The target was a type II toxin-antitoxin system RelE/ParE family toxin from Chloroflexia bacterium.

Target sequence: MQSNIRLIITPDAETDIRDILRYTQEQWGRPQRNAYFAVLKQAARRIQSFPEIGRERESGVREYALRHHVVLYRFEGDTVSILRVMHPRRLRD

Starting nanobody, numbered sequentially: QVQLQESGGGLVQAGGSLRLSCAASGSVSSDAIMTWYRQAPGKQREWVATMFSDGGTNYASSVEGRFTLSRDNAKNTVYLQMNSLKPEDTAVYYCNLDDGLDDYWGQGTQVTVSS

Here is the predicted structure of the unmutated complex.
């Protein structure tokens, strides 16, 4: 376990996650919401453990692509900051 | 329930090539992310390369340009083609499958690159 890398979830990312989970619950119910929250938590842990795993988009900003969302984050010093969790279409169009 | 089988490791001289395979069996999710890691004796496990669920790839800077991922979806198998091998690539290589809920790990395959 990479215990010396700090993980920060920014207010923008917290809002993104909350909105995603609300939408998921409305469309498919609470069990699916809880399952997807676990997917997002696993992604955050993976990024924390191996901060360079994400593809670099711009200087300092990396993306970790999931099937339905992309996690945008920054790795500087000993800190991973989750910046946004977005649908892939919003990044291109 | 996913099982991973690595293969293709061995002893090779510097400058040579090897192809590692990671075959997944069981209930493999289409959301799965497949990653190669390596660990040399006395060192921390190091990320090598990842194939994301959308088919995109990313490589550690130490291997970029020399290693290439590919996938055979019919066999649920990811391959790591390792070219221009260096003694520094000597390690046990591990395949990981992350389906969002669980991590699955293979047993590892030894790669030894002699000078």
């Amino acid at each position: 376990m990479q215990s010396n890398i700090r993980l920060i979830i920014t207010p923008d990312a917290e809002t993104d996650i909350r909105d995603i989970l609300r939408y998921t619950q409305e469309q498919w119910g609470r069990p699916q919401r809880n399952a997807y929250f676990a997917v997002l938590k696993q992604a955050a842990r993976r990024i924390q453990s191996f901060p360079e795993i994400g593809r670099e988009r711009e200087s300092g900003v990396r993306e970790y692509a999931l099937r339905h969302h992309v996690v945008l984050y920054r790795f500087e010093g000993d800190t991973v900051s989750i910046l946004r969790v977005m649908h892939p279409r919003r990044l291109r169009d | 329930q996913v099982q991973l089988q690595e293969s293709g490791g061995g002893l090779v001289q510097a400058g040579g090539s090897l192809r590692l395979s990671c075959a997944a069996s069981g209930s493999v999710s289409s959301d799965a992310i497949m990653t190669w890691y390596r660990q040399a004796p006395g060192k921390q496990r190091e990320w090598v390369a990842t194939m994301f669920s959308d088919g995109g790839t990313n490589y550690a800077s130490s291997v970029e340009g020399r290693f290439t991922l590919s996938r055979d979806n019919a066999k649920n198998t990811v391959y790591l083609q390792m070219n221009s091998l260096k003694p520094e690539d000597t390690a046990v290589y591990y395949c990981n499958l992350d389906d969002g809920l669980d991590d699955y790990w293979g047993q590892g395959t030894q790669v030894t690159v002699s000078s």

All structures and binding outcomes here were computed, and none was measured in an assay.

## Asparagine 58 to serine

With asparagine 58 changed to serine, the predicted interface was worse than that of the reference, initially the starting nanobody. Asn58, in CDR2, had hydrogen-bonded to the backbone of target Ile53 and Gly54 and rested against Arg55. The variant could not be placed reliably, perhaps because serine was too short to replace those bonds.

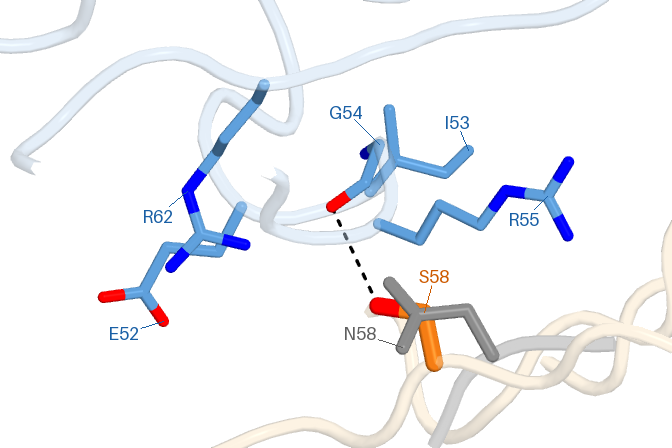
Asparagine 58 to serine near target Glu52, Ile53, Gly54 and Arg55, with the old side chain gray, the new one orange and target residues blue. Only one of the repeated predictions is pictured each time, with dashes for its possible hydrogen bonds; the description keeps to bonds found in a majority of the models.

## Threonine 35 to arginine

Changing threonine 35 to arginine was predicted to tighten the nanobody's grip. Thr35, in CDR1, had no consistent target contact, whereas arginine lay against target Ile53, close to the like charge of Arg46. Binder Ser61 gained hydrogen bonds to target Glu52, a salt bridge with target Arg67 passed from Asp31 to Asp99, and binder Phe52 left target Tyr64. The benefit may have come from this rearrangement more than from arginine itself. The variant became the reference.

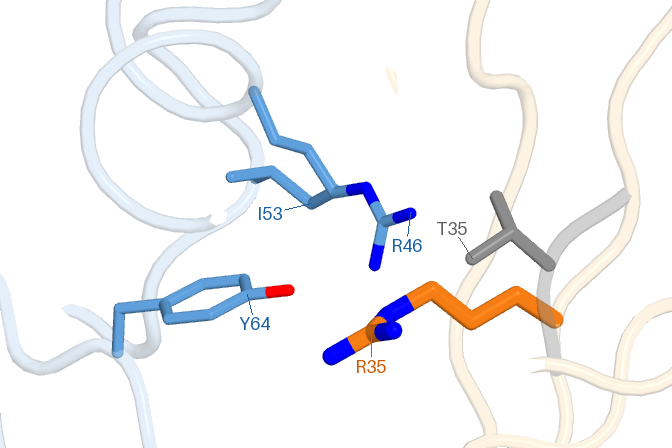
Threonine 35 to arginine, with target Arg46, Ile53 and Tyr64.

## Phenylalanine 52 to proline

In the phenylalanine 52 to proline variant, the modelled interaction was greatly weakened. The CDR2 ring had lain against target Arg55, a pairing that can benefit from attraction between an aromatic face and a positive charge. Proline offers no such face and constrains the backbone, and no dependable binding position emerged.

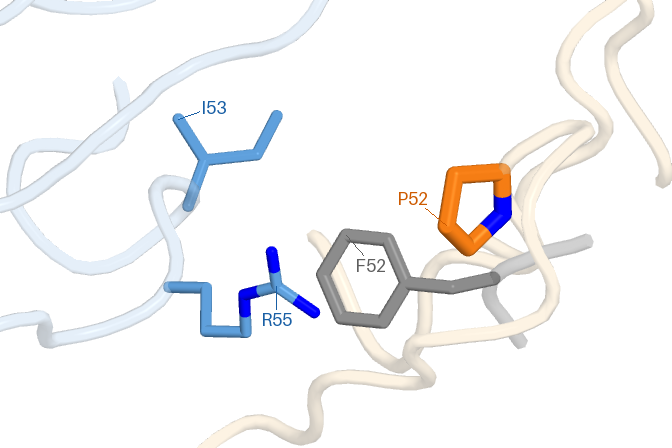
Phenylalanine 52 to proline, with target Ile53 and Arg55.

## Phenylalanine 52 to isoleucine

The binding prediction for phenylalanine 52 to isoleucine was a large loss. Isoleucine kept the position hydrophobic, yet the complex could not be modelled with confidence. A branched side chain was probably a poor substitute for a flat ring against target Arg55.

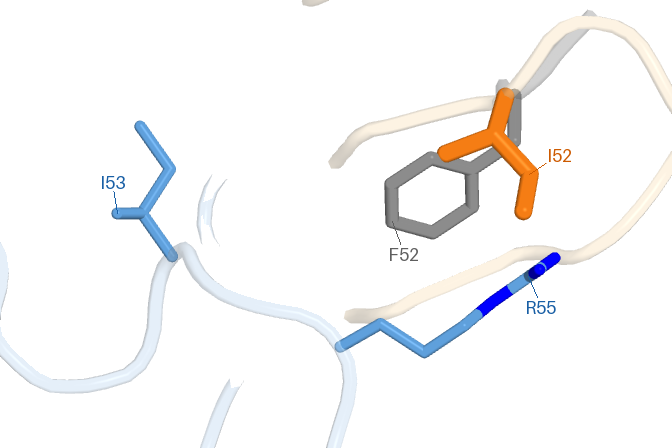
Phenylalanine 52 to isoleucine, laid onto the reference pose, with target Ile53 and Arg55.

## Leucine 101 to alanine

Leucine 101 to alanine gave a poorer predicted interface than the reference. Leu101, in CDR3, had nestled against target Val39 and Arg67, while alanine only grazed Arg67. Shortening the side chain likely gave up useful hydrophobic contact with the helix carrying Val39.

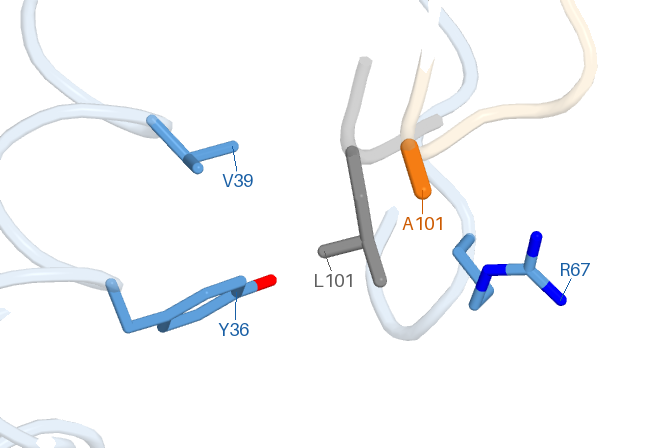
Leucine 101 to alanine, with target Tyr36, Val39 and Arg67.

## Phenylalanine 52 to leucine

With phenylalanine 52 changed to leucine, the nanobody was expected to hold the target far more loosely. The ring's contact with target Arg55 gave way to an uncertain placement of the whole binder. Leucine is closer to phenylalanine in shape than isoleucine is, so this pointed further toward a need for aromatic character.

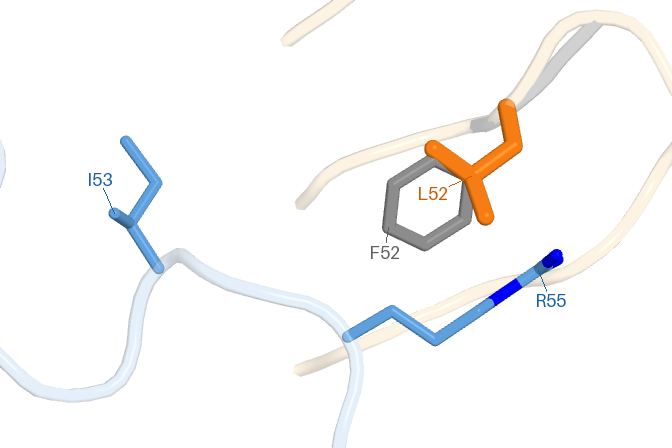
Phenylalanine 52 to leucine, laid onto the reference pose, with target Ile53 and Arg55.

## Arginine 35 to glycine

Replacing arginine 35 with glycine strengthened the computed interaction. Glycine made no lasting target contact, giving up the packing on target Ile53 but removing the positive charge beside Arg46. The binder shifted: its Asp31 regained target Arg67 and its Ile33 settled against Tyr64, while Ser61 lost target Glu52. Relief of repulsion may have helped, although it could not explain why both arginine and glycine outranked threonine. This variant became the reference.

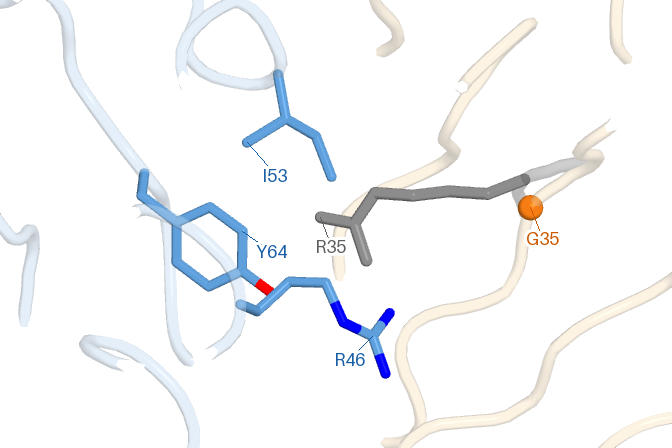
Arginine 35 to glycine, with target Arg46, Ile53 and Tyr64.

## Aspartate 103 to histidine

Aspartate 103 to histidine came out as a large loss in predicted binding. Asp103, in CDR3, had formed a salt bridge with target Arg46. Histidine touched that arginine and hydrogen-bonded to it and to Gln42, while binder Asp98 lost its own bond to Gln42. The new bonds from a mostly neutral ring apparently could not replace the charge pairing.

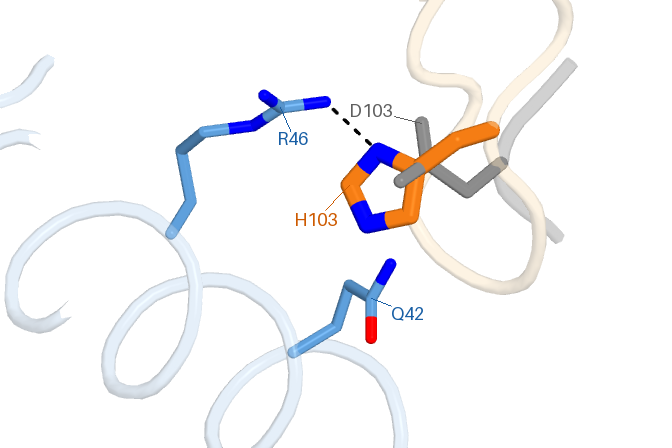
Aspartate 103 to histidine, with target Gln42 and Arg46.

## Isoleucine 33 to arginine

The modelled interface for isoleucine 33 to arginine was worse than the reference's. Like Ile33, the new CDR1 side chain lay against target Tyr64, and it added hydrogen bonds to that tyrosine and the Ala65 backbone. Binder Asp98 also gained a bond to Tyr64. These gains did not explain the result; one possibility was the cost of burying a positive charge against an arginine-rich surface.

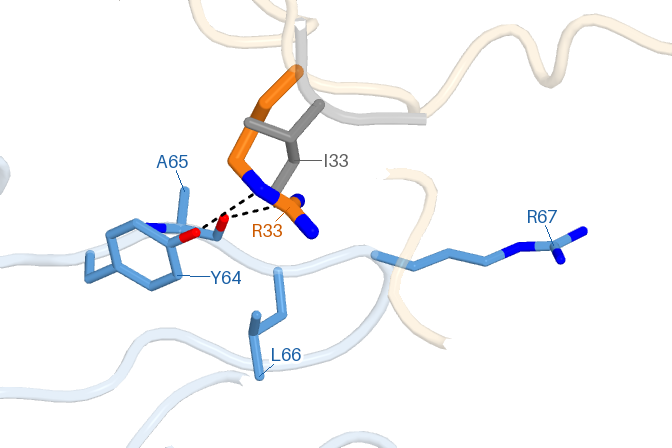
Isoleucine 33 to arginine, with target Tyr64, Ala65, Leu66 and Arg67.

## Aspartate 98 to glutamate

Once aspartate 98 became glutamate, the predicted grip was tighter. The longer CDR3 side chain kept the salt bridge with target Arg46 and the hydrogen bond to Gln42, moved its packing from Gln42 to Arg46, and reached Tyr64 with a new hydrogen bond. Binder Ile33 and Ser53 also met target Leu66, though Asp54 came near the like charge of target Glu63. The extra reach with the same charge probably improved the fit, and the variant was carried forward as the reference.

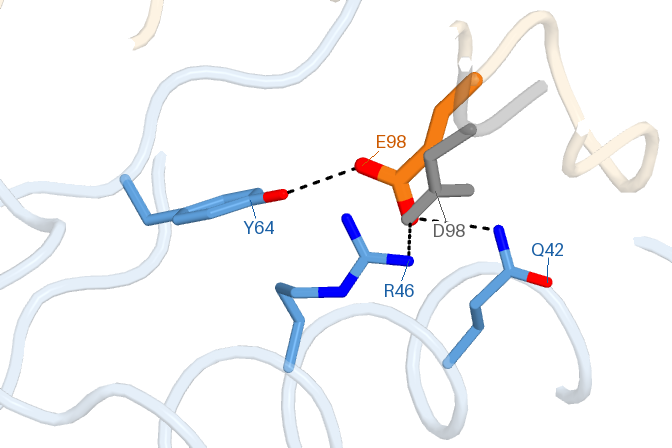
Aspartate 98 to glutamate, with target Gln42, Arg46 and Tyr64.

## Threonine 50 to alanine

In the threonine 50 to alanine variant, the computed interaction was weakened. Both residues at this CDR2 position only brushed target Ile53, so direct contact explained little. Binder Ile33 and Ser53 lost target Leu66, and Ser53 lost its hydrogen bond to the Arg67 backbone, suggesting that threonine helped position its neighbours.

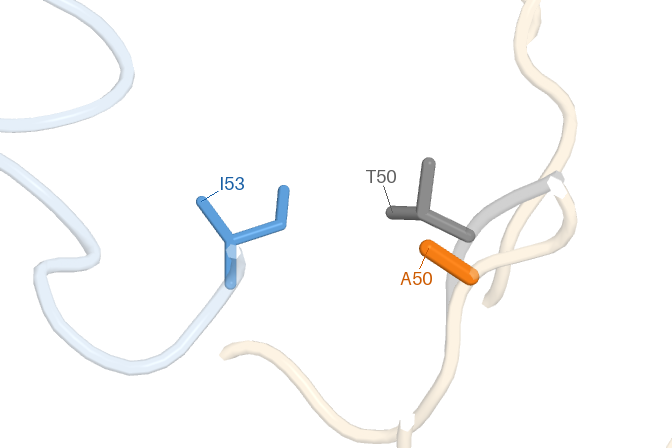
Threonine 50 to alanine, with target Ile53.

## Glutamate 98 to phenylalanine

For glutamate 98 to phenylalanine, the prediction was a large loss of binding. The ring rested on target Gln42 and Arg46 but could supply neither the salt bridge to Arg46 nor the hydrogen bonds to Gln42 and Tyr64. Binder Ile33 also left target Tyr64 and Leu66, and Phe52 left Ile53. This polar site seemed to need an acid more than bulk.

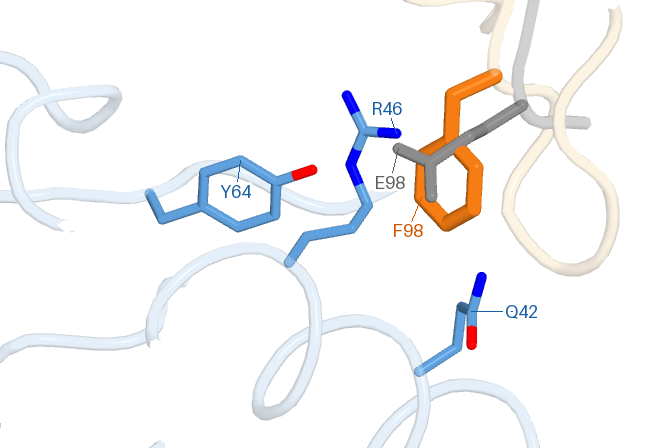
Glutamate 98 to phenylalanine, with target Gln42, Arg46 and Tyr64.

## Isoleucine 33 to methionine

Isoleucine 33 to methionine gave a predicted interface about equal to the reference's. Methionine stayed against target Tyr64 but not Leu66, and binder Ser53 lost its contacts with Leu66 and the Arg67 backbone. An uncharged, hydrophobic partner for Tyr64 appeared sufficient. The reference kept isoleucine.

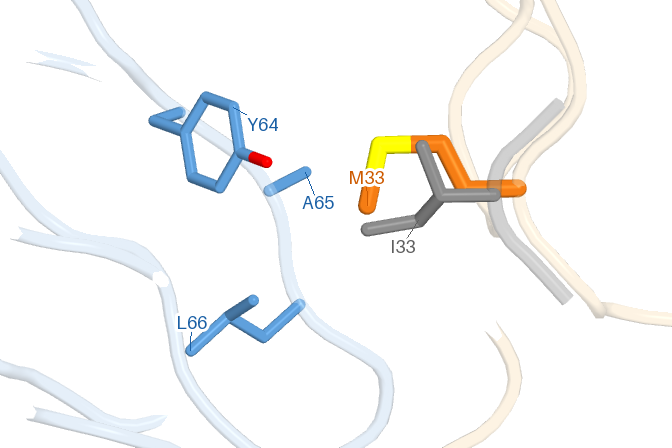
Isoleucine 33 to methionine, with target Tyr64, Ala65 and Leu66.

## Asparagine 58 to arginine

Changing asparagine 58 to arginine was predicted to loosen the grip greatly. In this reference, Asn58 hydrogen-bonded to the backbone of target Glu52, Ile53 and Gly54. Arginine kept the bonds to Glu52 and Gly54 and the contact with Arg55, but lost the Ile53 bond and brought its charge near target Arg62. Binder Phe52 also slipped off target Ile53 and Ala65. Repulsion and excess length probably both contributed.

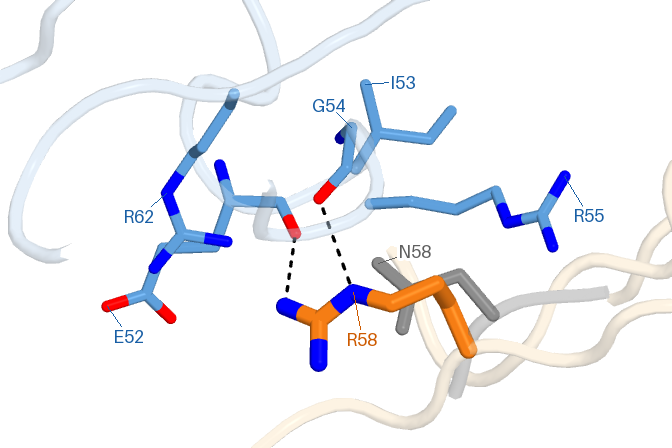
Asparagine 58 to arginine, with target Glu52, Ile53, Gly54, Arg55 and Arg62.

## Phenylalanine 52 to isoleucine, with Gly35 and Glu98

On the current reference, phenylalanine 52 to isoleucine sharply weakened the modelled interaction. The ring had spanned target Ile53, Arg55, Tyr64 and Ala65, whereas isoleucine held no consistent contact. Binder Ile33 and Ser53 lost packing too, suggesting that the ring helped seat the surrounding loops.

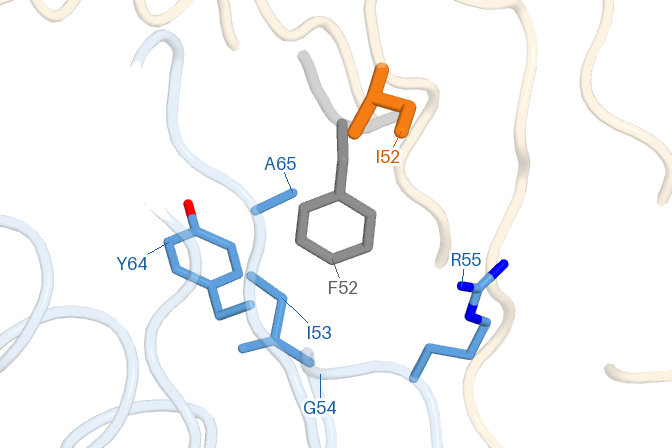
Phenylalanine 52 to isoleucine, with target Ile53, Arg55, Tyr64 and Ala65.

## Asparagine 58 to leucine

The computed result for asparagine 58 to leucine was a large loss of binding. Leucine is similar in size but lacks the amide that bonded to the backbone of target Glu52, Ile53 and Gly54. No reliable arrangement of the complex was found, consistent with those bonds anchoring CDR2.

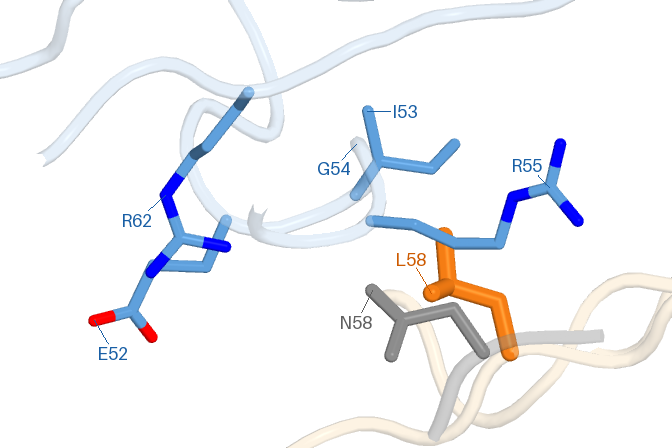
Asparagine 58 to leucine, laid onto the reference pose, with target Glu52, Ile53, Gly54 and Arg55.

## Asparagine 58 to serine, with Gly35 and Glu98

Asparagine 58 to serine gave a worse predicted interface than the current reference. Serine kept the hydrogen bond to the target Ile53 backbone and the contact with Arg55, but not the bonds to Glu52 and Gly54. Binder packing on target Ile53 and Leu66 also thinned. A small hydroxyl seemed to do only part of the amide's job.

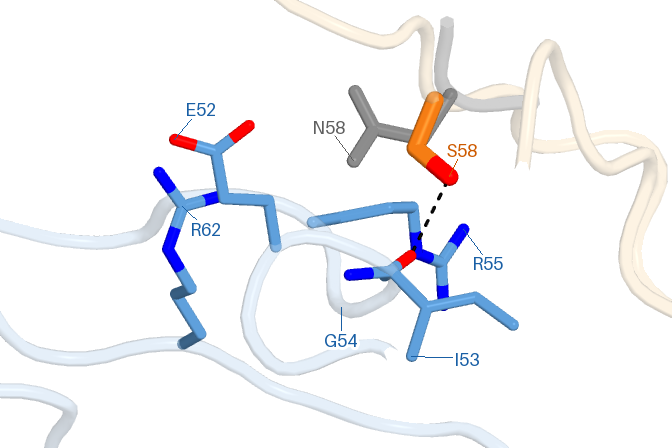
Asparagine 58 to serine, with target Glu52, Ile53, Gly54 and Arg55.

## Leucine 101 to valine

With leucine 101 changed to valine, the expected grip was looser. Leucine had covered target Ala35, Ala38 and Val39, while valine only skimmed Gln42. New hydrogen bonds from binder Ser30 to target Arg67 and from the Asp102 backbone to Gln42 came with lost packing on target Arg55 and Leu66. Like alanine, valine was probably too short for the helix's hydrophobic patch.

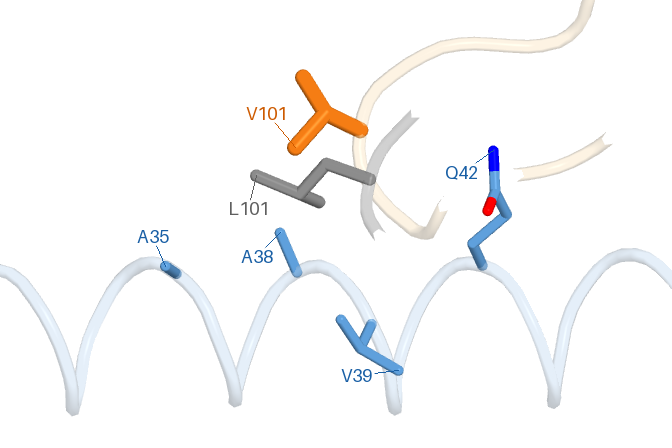
Leucine 101 to valine, with target Ala35, Ala38, Val39 and Gln42.

## Phenylalanine 52 to tryptophan

In the phenylalanine 52 to tryptophan variant, the predicted interaction was roughly preserved. The larger ring covered the same target residues, Ile53, Arg55, Tyr64 and Ala65, although binder Ile33 and Ser53 lost some packing. This supported the inference that an aromatic face was what mattered here. The reference kept phenylalanine.

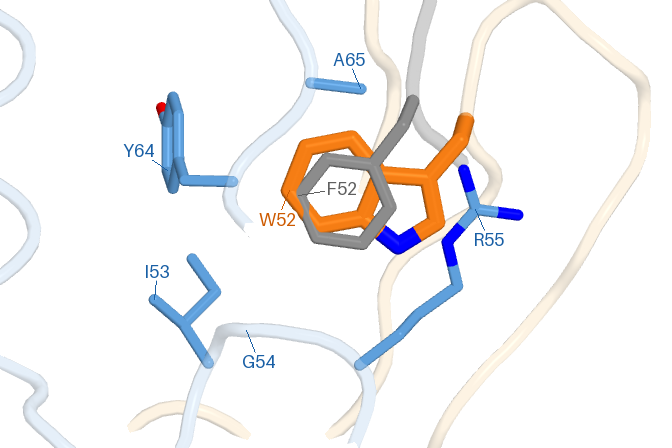
Phenylalanine 52 to tryptophan, with target Ile53, Arg55, Tyr64 and Ala65.

## The final design and the target's preferences

The best design carried two substitutions, threonine 35 to glycine (by way of arginine) and aspartate 98 to glutamate. Its predicted binding was far better than the starting nanobody's, and its interface was modelled with confidence.

Final sequence: QVQLQESGGGLVQAGGSLRLSCAASGSVSSDAIMGWYRQAPGKQREWVATMFSDGGTNYASSVEGRFTLSRDNAKNTVYLQMNSLKPEDTAVYYCNLEDGLDDYWGQGTQVTVSS

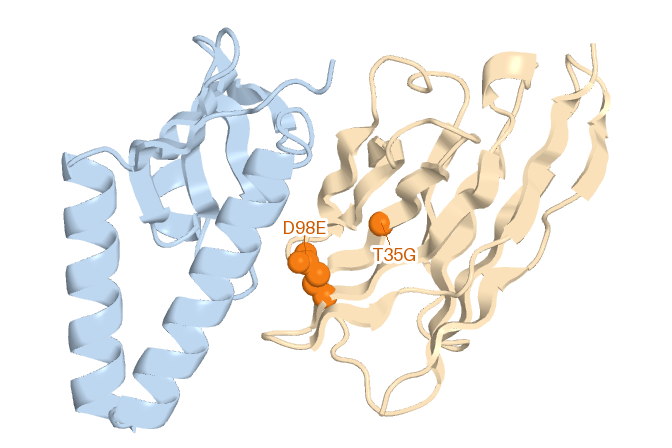
The final complex, with the target pale blue, the binder pale orange and side chains that differ from the start as orange spheres.

The predictions favored acidic side chains facing target Arg46: glutamate at binder position 98, long enough to reach Tyr64 as well, and aspartate at 103. In CDR2 they favored an aromatic ring at 52, either phenylalanine or tryptophan, and asparagine at 58 to bond with the target backbone from Glu52 to Gly54. Hydrophobic contacts were best served by leucine at 101, against the target helix, and isoleucine or methionine at 33, against Tyr64. Glycine at 35 and threonine at 50 were preferred despite little direct contact. Binder Tyr37 and Trp47 lay against target Phe50, and Asp31, Asp54 and Asp99 paired with target arginines, but these positions were never varied.

The predictions argued against replacing the acids at 98 and 103 with neutral rings, losing the ring at 52 or the amide at 58, shortening Leu101, and putting arginine at 33 or 58. Extra hydrogen bonds did not compensate when a variant gave up the charge or shape that suited its site.